The target is a type II toxin-antitoxin system HicB family antitoxin from Lactiplantibacillus, possibly a single domain of it.

Target sequence: MKHDLAIYPAIFEPTDGLIMVSFPDVPAVHTFGDNDVEATLMATDALALALYGESRPKPSAVADVQLKANQYLVMITVDMDEARRKITRPTVRKNVTIPADLEILARKQGLNFSEVLTKALRTQLHA

Starting nanobody binder, numbered sequentially: EVQLVESGGGVVQPGGSLRLSCVASRIFSRYQMMAWYRQTPGNQRDWLATIISPDLTAYADSVKGRFTVSRDNAKNTVYLQMNSLRPEDTALYYCRDFGSIYWGQGTLVTVSS

Backbone model:
């Protein structure tokens, strides 16, 4: 099975208890994590969104990436087929009736009705 | 659906300042990595600045030292303070939330005598 993979070098830099992440080839993307694993997960998500619907730049070769003494390189892989599916999942509009006392309380708490309903449905349907 | 609304654009003289605002319709990004871009007709959008937190920002070389990105999480708003404006800064300015794929309509900045 073939996957549309986008693979780019990321520069990781430990700073003040965080790991900062940047991409030589995608300069708009900057993120961080508390450790290597979190920083990698954040980098993967941010890269996917930045590349979605855009012309993809040519990745730099590992040998061409200039690193400072406190930096290290991590190759970040994004499955663009999976990213597109997550981003383009269809939604439908449904009109519902809820008790007025719940509506008032939910509005006071600033709850998003669609998010609450979606979460409840996923839970009840084991999806 | 998430919406982004840019505002604060206008006409200013060279050397002037403007502050752009970007209001999200609701909080929709867990990590709220936000960026500003600008676009002139017939060209791709140019990245200007990214903000992850009040202390974590990045800028394109063309605007470093003149533009400052900031955010107010209580208002779900990101700002772009633009100082020492030049005619070449004339463009349609967009904000982007990297938690989604959506772009706003943009806010027009014109720098002219």

All structures and changes in binding described here are predicted, not measured.

The first round, R30L, leaves the binder about as strong in prediction as the starting design. Neither arginine nor leucine at this CDR1 position holds a steady contact with the target, so there is presumably little to lose in this pose. The starting design remains the reference.

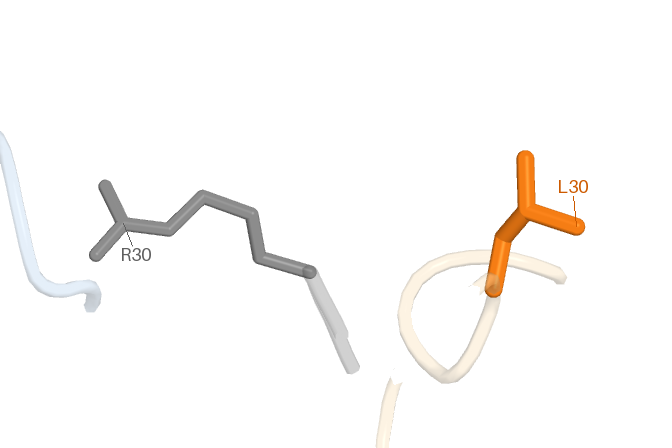
R30L with the old binder overlaid on the new pose, old side chain gray and new orange; target residues would be blue, but none is close enough. Throughout, dashed lines are the polar contacts of just the one model drawn; only those that persist from model to model count as bonds in the text.

With L56W in CDR2, predicted binding goes up. The leucine lies against the target's M20 and F32, whereas the tryptophan, in a shifted pose, rests on M20. A broad ring is a good partner for methionine sulfur, which may account for the gain, though the contacts alone do not explain it. L56W becomes the reference.

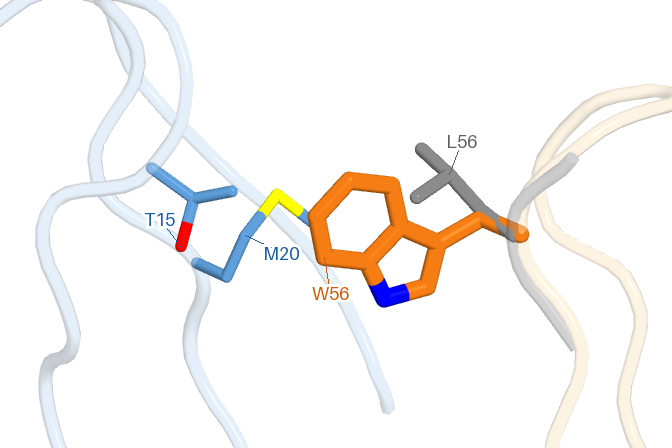
L56W near target T15 and M20, with the old binder overlaid on the new pose.

The F98V variant, in CDR3, is predicted to perform worse than the reference. The phenylalanine covers the target's A28 and A50, while valine only grazes them and their neighbors. Alanines leave room that a partner must fill, and valine is probably too short.

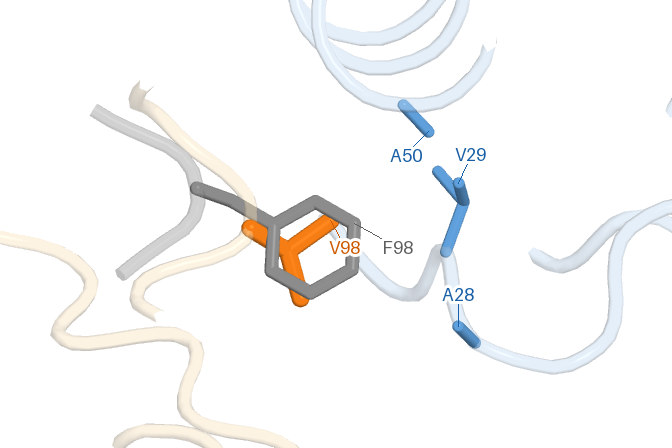
F98V beside target A28, V29 and A50.

At the same position, F98D makes for a worse binder in the model. Aspartate keeps no steady contact, and a short, charged side chain is likely a poor match for the alanine patch. The pose shifts too, and the binder's T50 loses its hydrogen bond to the backbone of target A28.

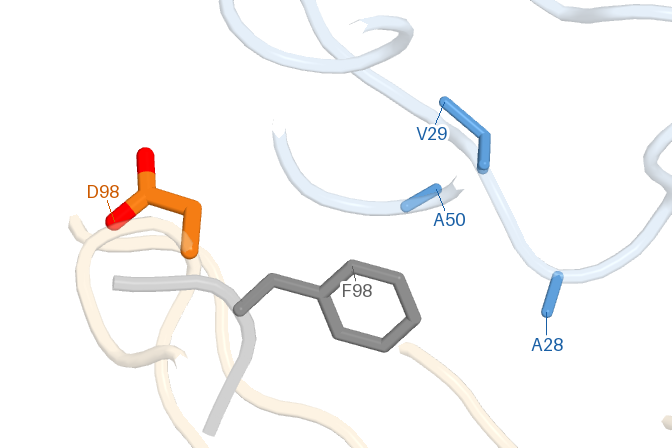
F98D beside target A28, V29 and A50.

R96I, also in CDR3, strongly disfavors predicted binding. The arginine hydrogen-bonds to the backbone of target L49 and A50, in a helix. Isoleucine has no side-chain donor, and the variant cannot be placed on the target with confidence, which suggests that these bonds anchor the loop.

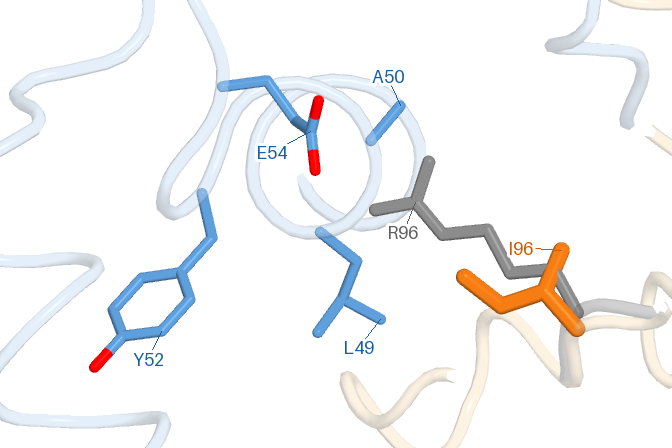
R96I overlaid on the earlier pose, near target L49, A50, Y52 and E54.

With I101W, predicted binding suffers. Both isoleucine and tryptophan at this CDR3 position lie against the target's Y52 and I87, but the pose moves. The larger ring finds no new partner and may just be harder to accommodate. The reference still carries only L56W.

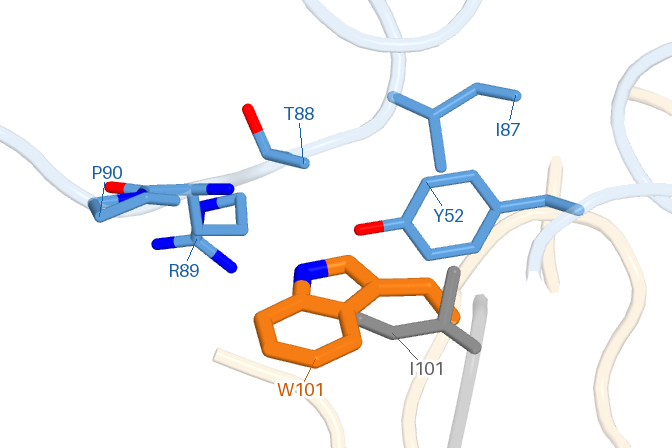
I101W among target Y52, I87, T88, R89 and P90.

G99W, in CDR3, leaves the binder stronger in prediction. Glycine only brushes the target's L49, whereas tryptophan spreads along the helix over M42, D45, A46 and L49. The pose shifts and CDR1 engages more fully: binder R30 now lies against target F32 and forms a salt bridge with D34, and binder Y31 hydrogen-bonds to target E38. The gain plausibly comes from both the newly covered surface and these polar links. G99W joins the reference.

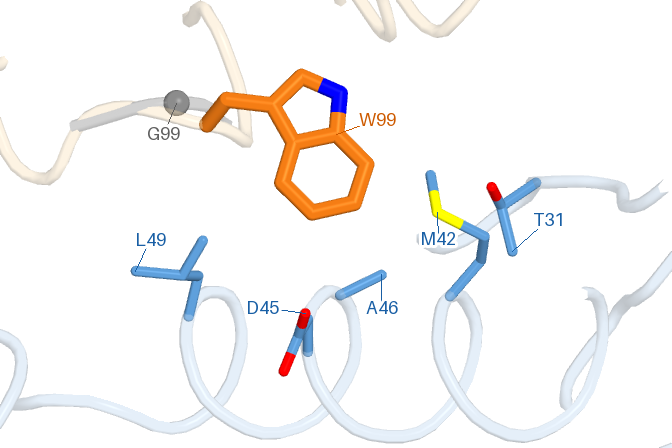
G99W with target T31, M42, D45, A46 and L49.

With Y31F in CDR1, predicted binding falls sharply. The tyrosine sits against the target's F32, E38 and M42 and donates a hydrogen bond to E38. Phenylalanine removes only the hydroxyl, yet no reliable pose emerges, which points to that bond as a key restraint.

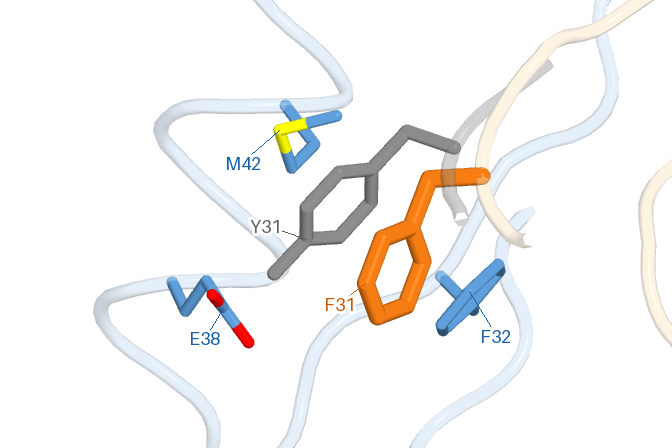
Y31F overlaid on the earlier pose, near target F32, E38 and M42.

The M33K variant, also in CDR1, is predicted to perform far worse than the reference. Methionine rests on the target's V29 and H30, and with lysine the model finds no convincing placement. The side chains are similar in length, so the likely cost is burying a charge.

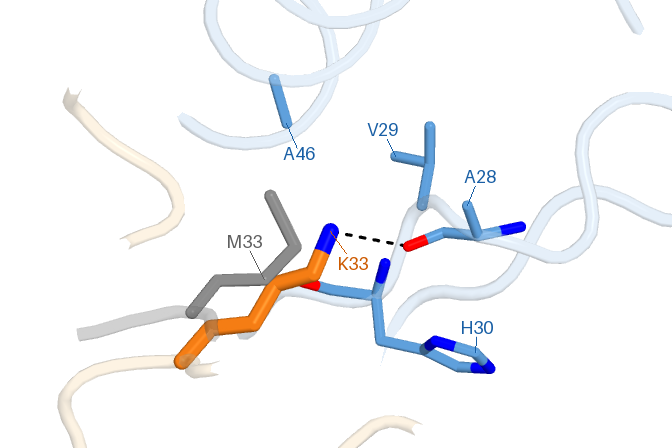
M33K near target A28, V29, H30 and A46.

Back in CDR3, F98N makes for a worse predicted binder. Asparagine gives up the target's A28 and A50 and only skims L49. Binder R96 also loses its bond to the L49 backbone, and W99 its contacts with target M42 and D45, so a long nonpolar residue at 98 may help seat its neighbors.

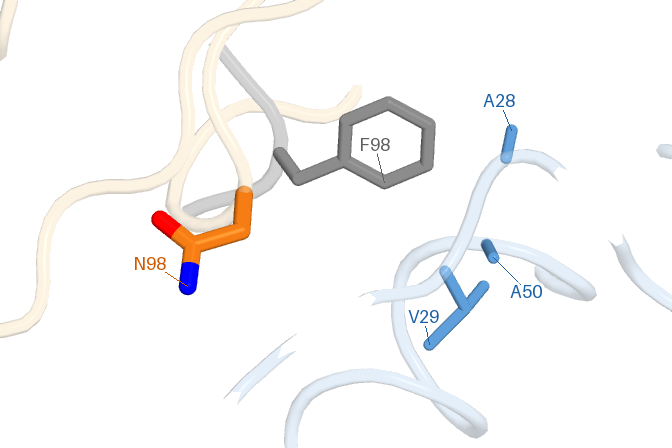
F98N beside target A28, V29 and A50.

Y31I strongly disfavors binding in the model, and no trustworthy pose is found. Isoleucine offers neither the ring that meets target F32 and M42 nor the hydroxyl for E38. As with phenylalanine, hydrophobicity alone seems insufficient.

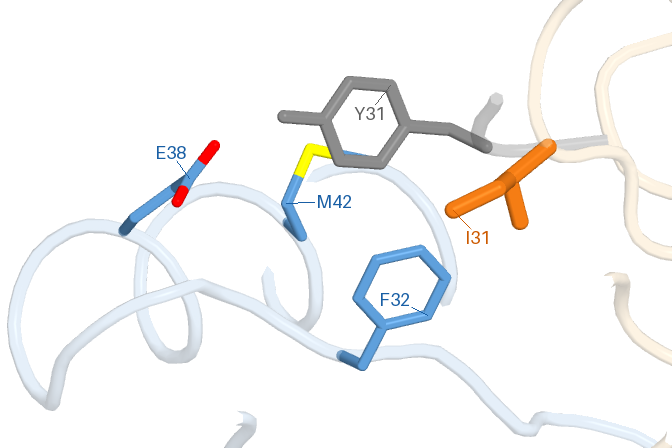
Y31I near target F32, E38 and M42.

With R30S, predicted binding suffers badly. Serine loses the arginine's contact with target F32 and its salt bridge to D34, and binder Y31 lets go of target E38. The two CDR1 residues appear to work together.

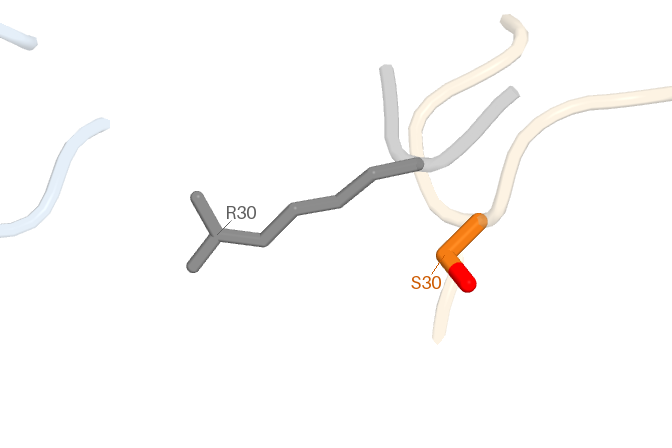
R30S with the old binder overlaid on the new pose and no target residue close enough to draw.

R30N leaves the binder much weaker in prediction, with no dependable pose. Asparagine is polar, but it probably lacks both the reach and the charge to pair with the target's D34.

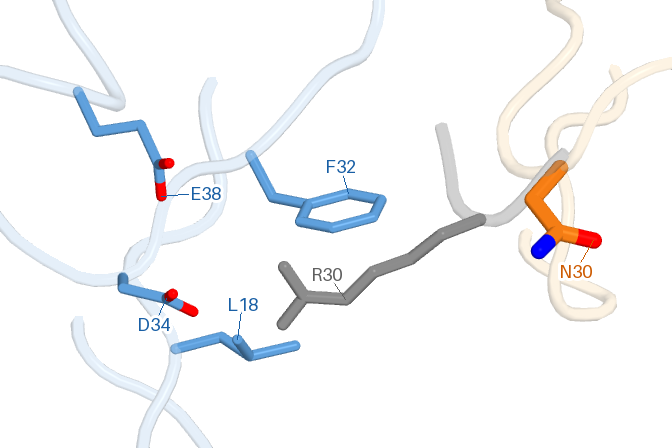
R30N near target L18, F32, D34 and E38.

With R30L, now on the reference carrying both tryptophans, predicted binding drops steeply. Leucine makes no lasting contact, and binder Y31 again loses target E38. This change was neutral in the first round, when the arginine had no steady partner. Now it removes a salt bridge, a reminder that a position's tolerance can depend on the rest of the design.

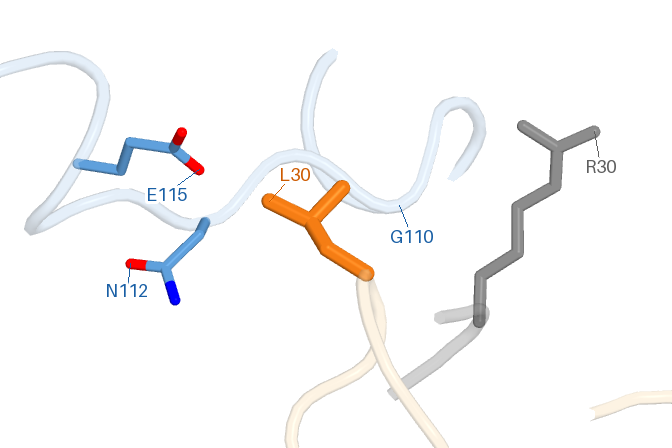
R30L with the old binder overlaid on the new pose, near target G110, N112 and E115.

The R30Y variant is predicted to perform far worse than the reference. Tyrosine might seem a partner for target F32, but it holds no steady contact. The pose shifts, and binder Y31 leaves target E38 and M42. Size evidently does not replace the charge.

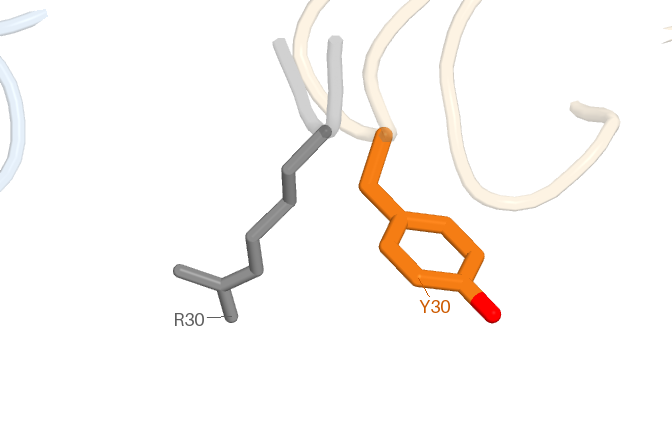
R30Y with the old binder overlaid on the new pose and no target residue close enough to draw.

In CDR3, R96S makes for a much worse predicted binder, with no confident placement. Serine can donate a hydrogen bond but is presumably too short to reach the target's L49 backbone as arginine does. The reference still carries just L56W and G99W.

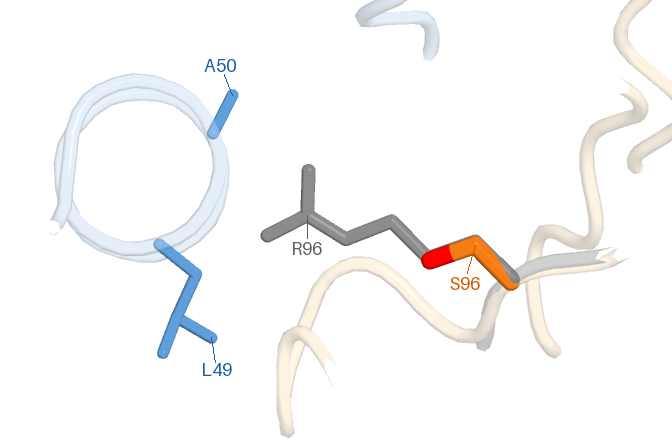
R96S overlaid on the earlier pose, near target L49 and A50.

I52H, in CDR2, disfavors predicted binding. Isoleucine touches the target's M20, H30 and T31, while histidine trades M20 for F32. The ring may bring polarity into the interface without a hydrogen bond to pay for it.

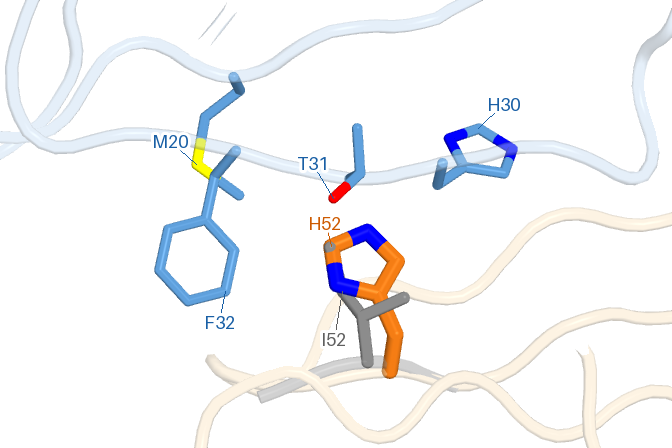
I52H among target M20, H30, T31 and F32.

With I52N, predicted binding improves. Asparagine exchanges the isoleucine's nonpolar contacts for a hydrogen bond to the backbone of target H30, just before a strand. Binder M33 also gains target T31, and W56 gains V21. The small amide seems to have the geometry that histidine lacks, and I52N joins the reference.

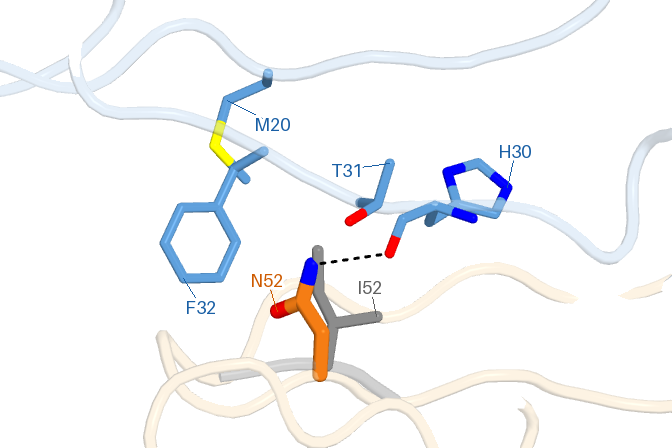
I52N among target M20, H30, T31 and F32.

F98M, in CDR3, leaves the binder stronger in prediction. Methionine keeps the phenylalanine's contacts with target A28 and A50, though not V29, so the contacts do not explain the gain. Unlike valine, aspartate and asparagine, it is both long and nonpolar, and its flexibility may allow a closer fit than a rigid ring. F98M is kept.

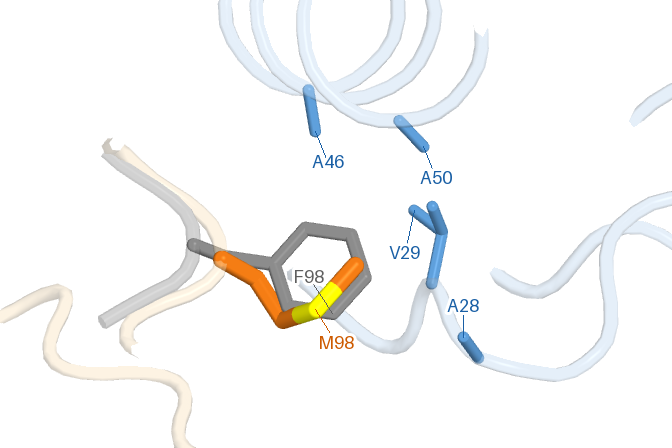
F98M beside target A28, V29, A46 and A50.

The best design overall combines I52N, L56W, F98M and G99W. It is predicted to bind far better than the starting nanobody, with a confidently modelled interface.

Final sequence: EVQLVESGGGVVQPGGSLRLSCVASRIFSRYQMMAWYRQTPGNQRDWLATINSPDWTAYADSVKGRFTVSRDNAKNTVYLQMNSLRPEDTALYYCRDMWSIYWGQGTLVTVSS

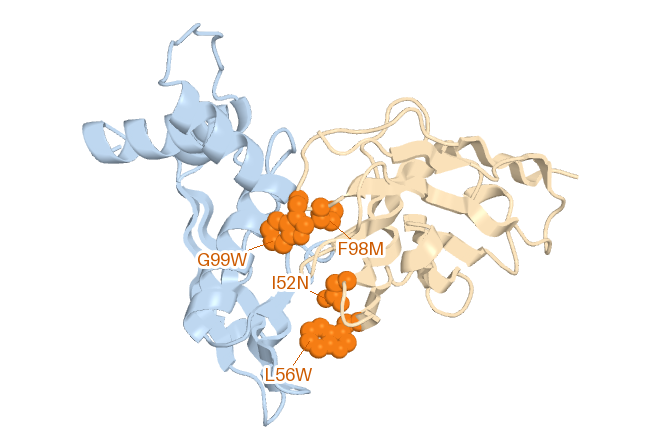
The final complex, target pale blue and binder pale orange, with the changed side chains as orange spheres.

Against this target, the predictions favor precise polar anchors set among well-fitted nonpolar side chains. The anchors are binder R96 to the backbone of target L49, Y31 to target E38, and, once W99 is present, R30 to target D34. A small amide at binder 52 adds a bond to the target's H30 backbone, near the one from binder T50 to target A28.

Around these, the models prefer tryptophan at binder 99 over the helix bearing target M42 and A46, and another at 56 against target M20. They favor a long nonpolar residue, preferably methionine, at 98 over target A28 and A50, along with methionine at 33 against target V29 and H30, and isoleucine at 101 against target Y52 and I87. They argue against stripping the anchors of their charge, reach or hydroxyl, and against lysine at 33, short or polar residues at 98, histidine at 52 and tryptophan at 101.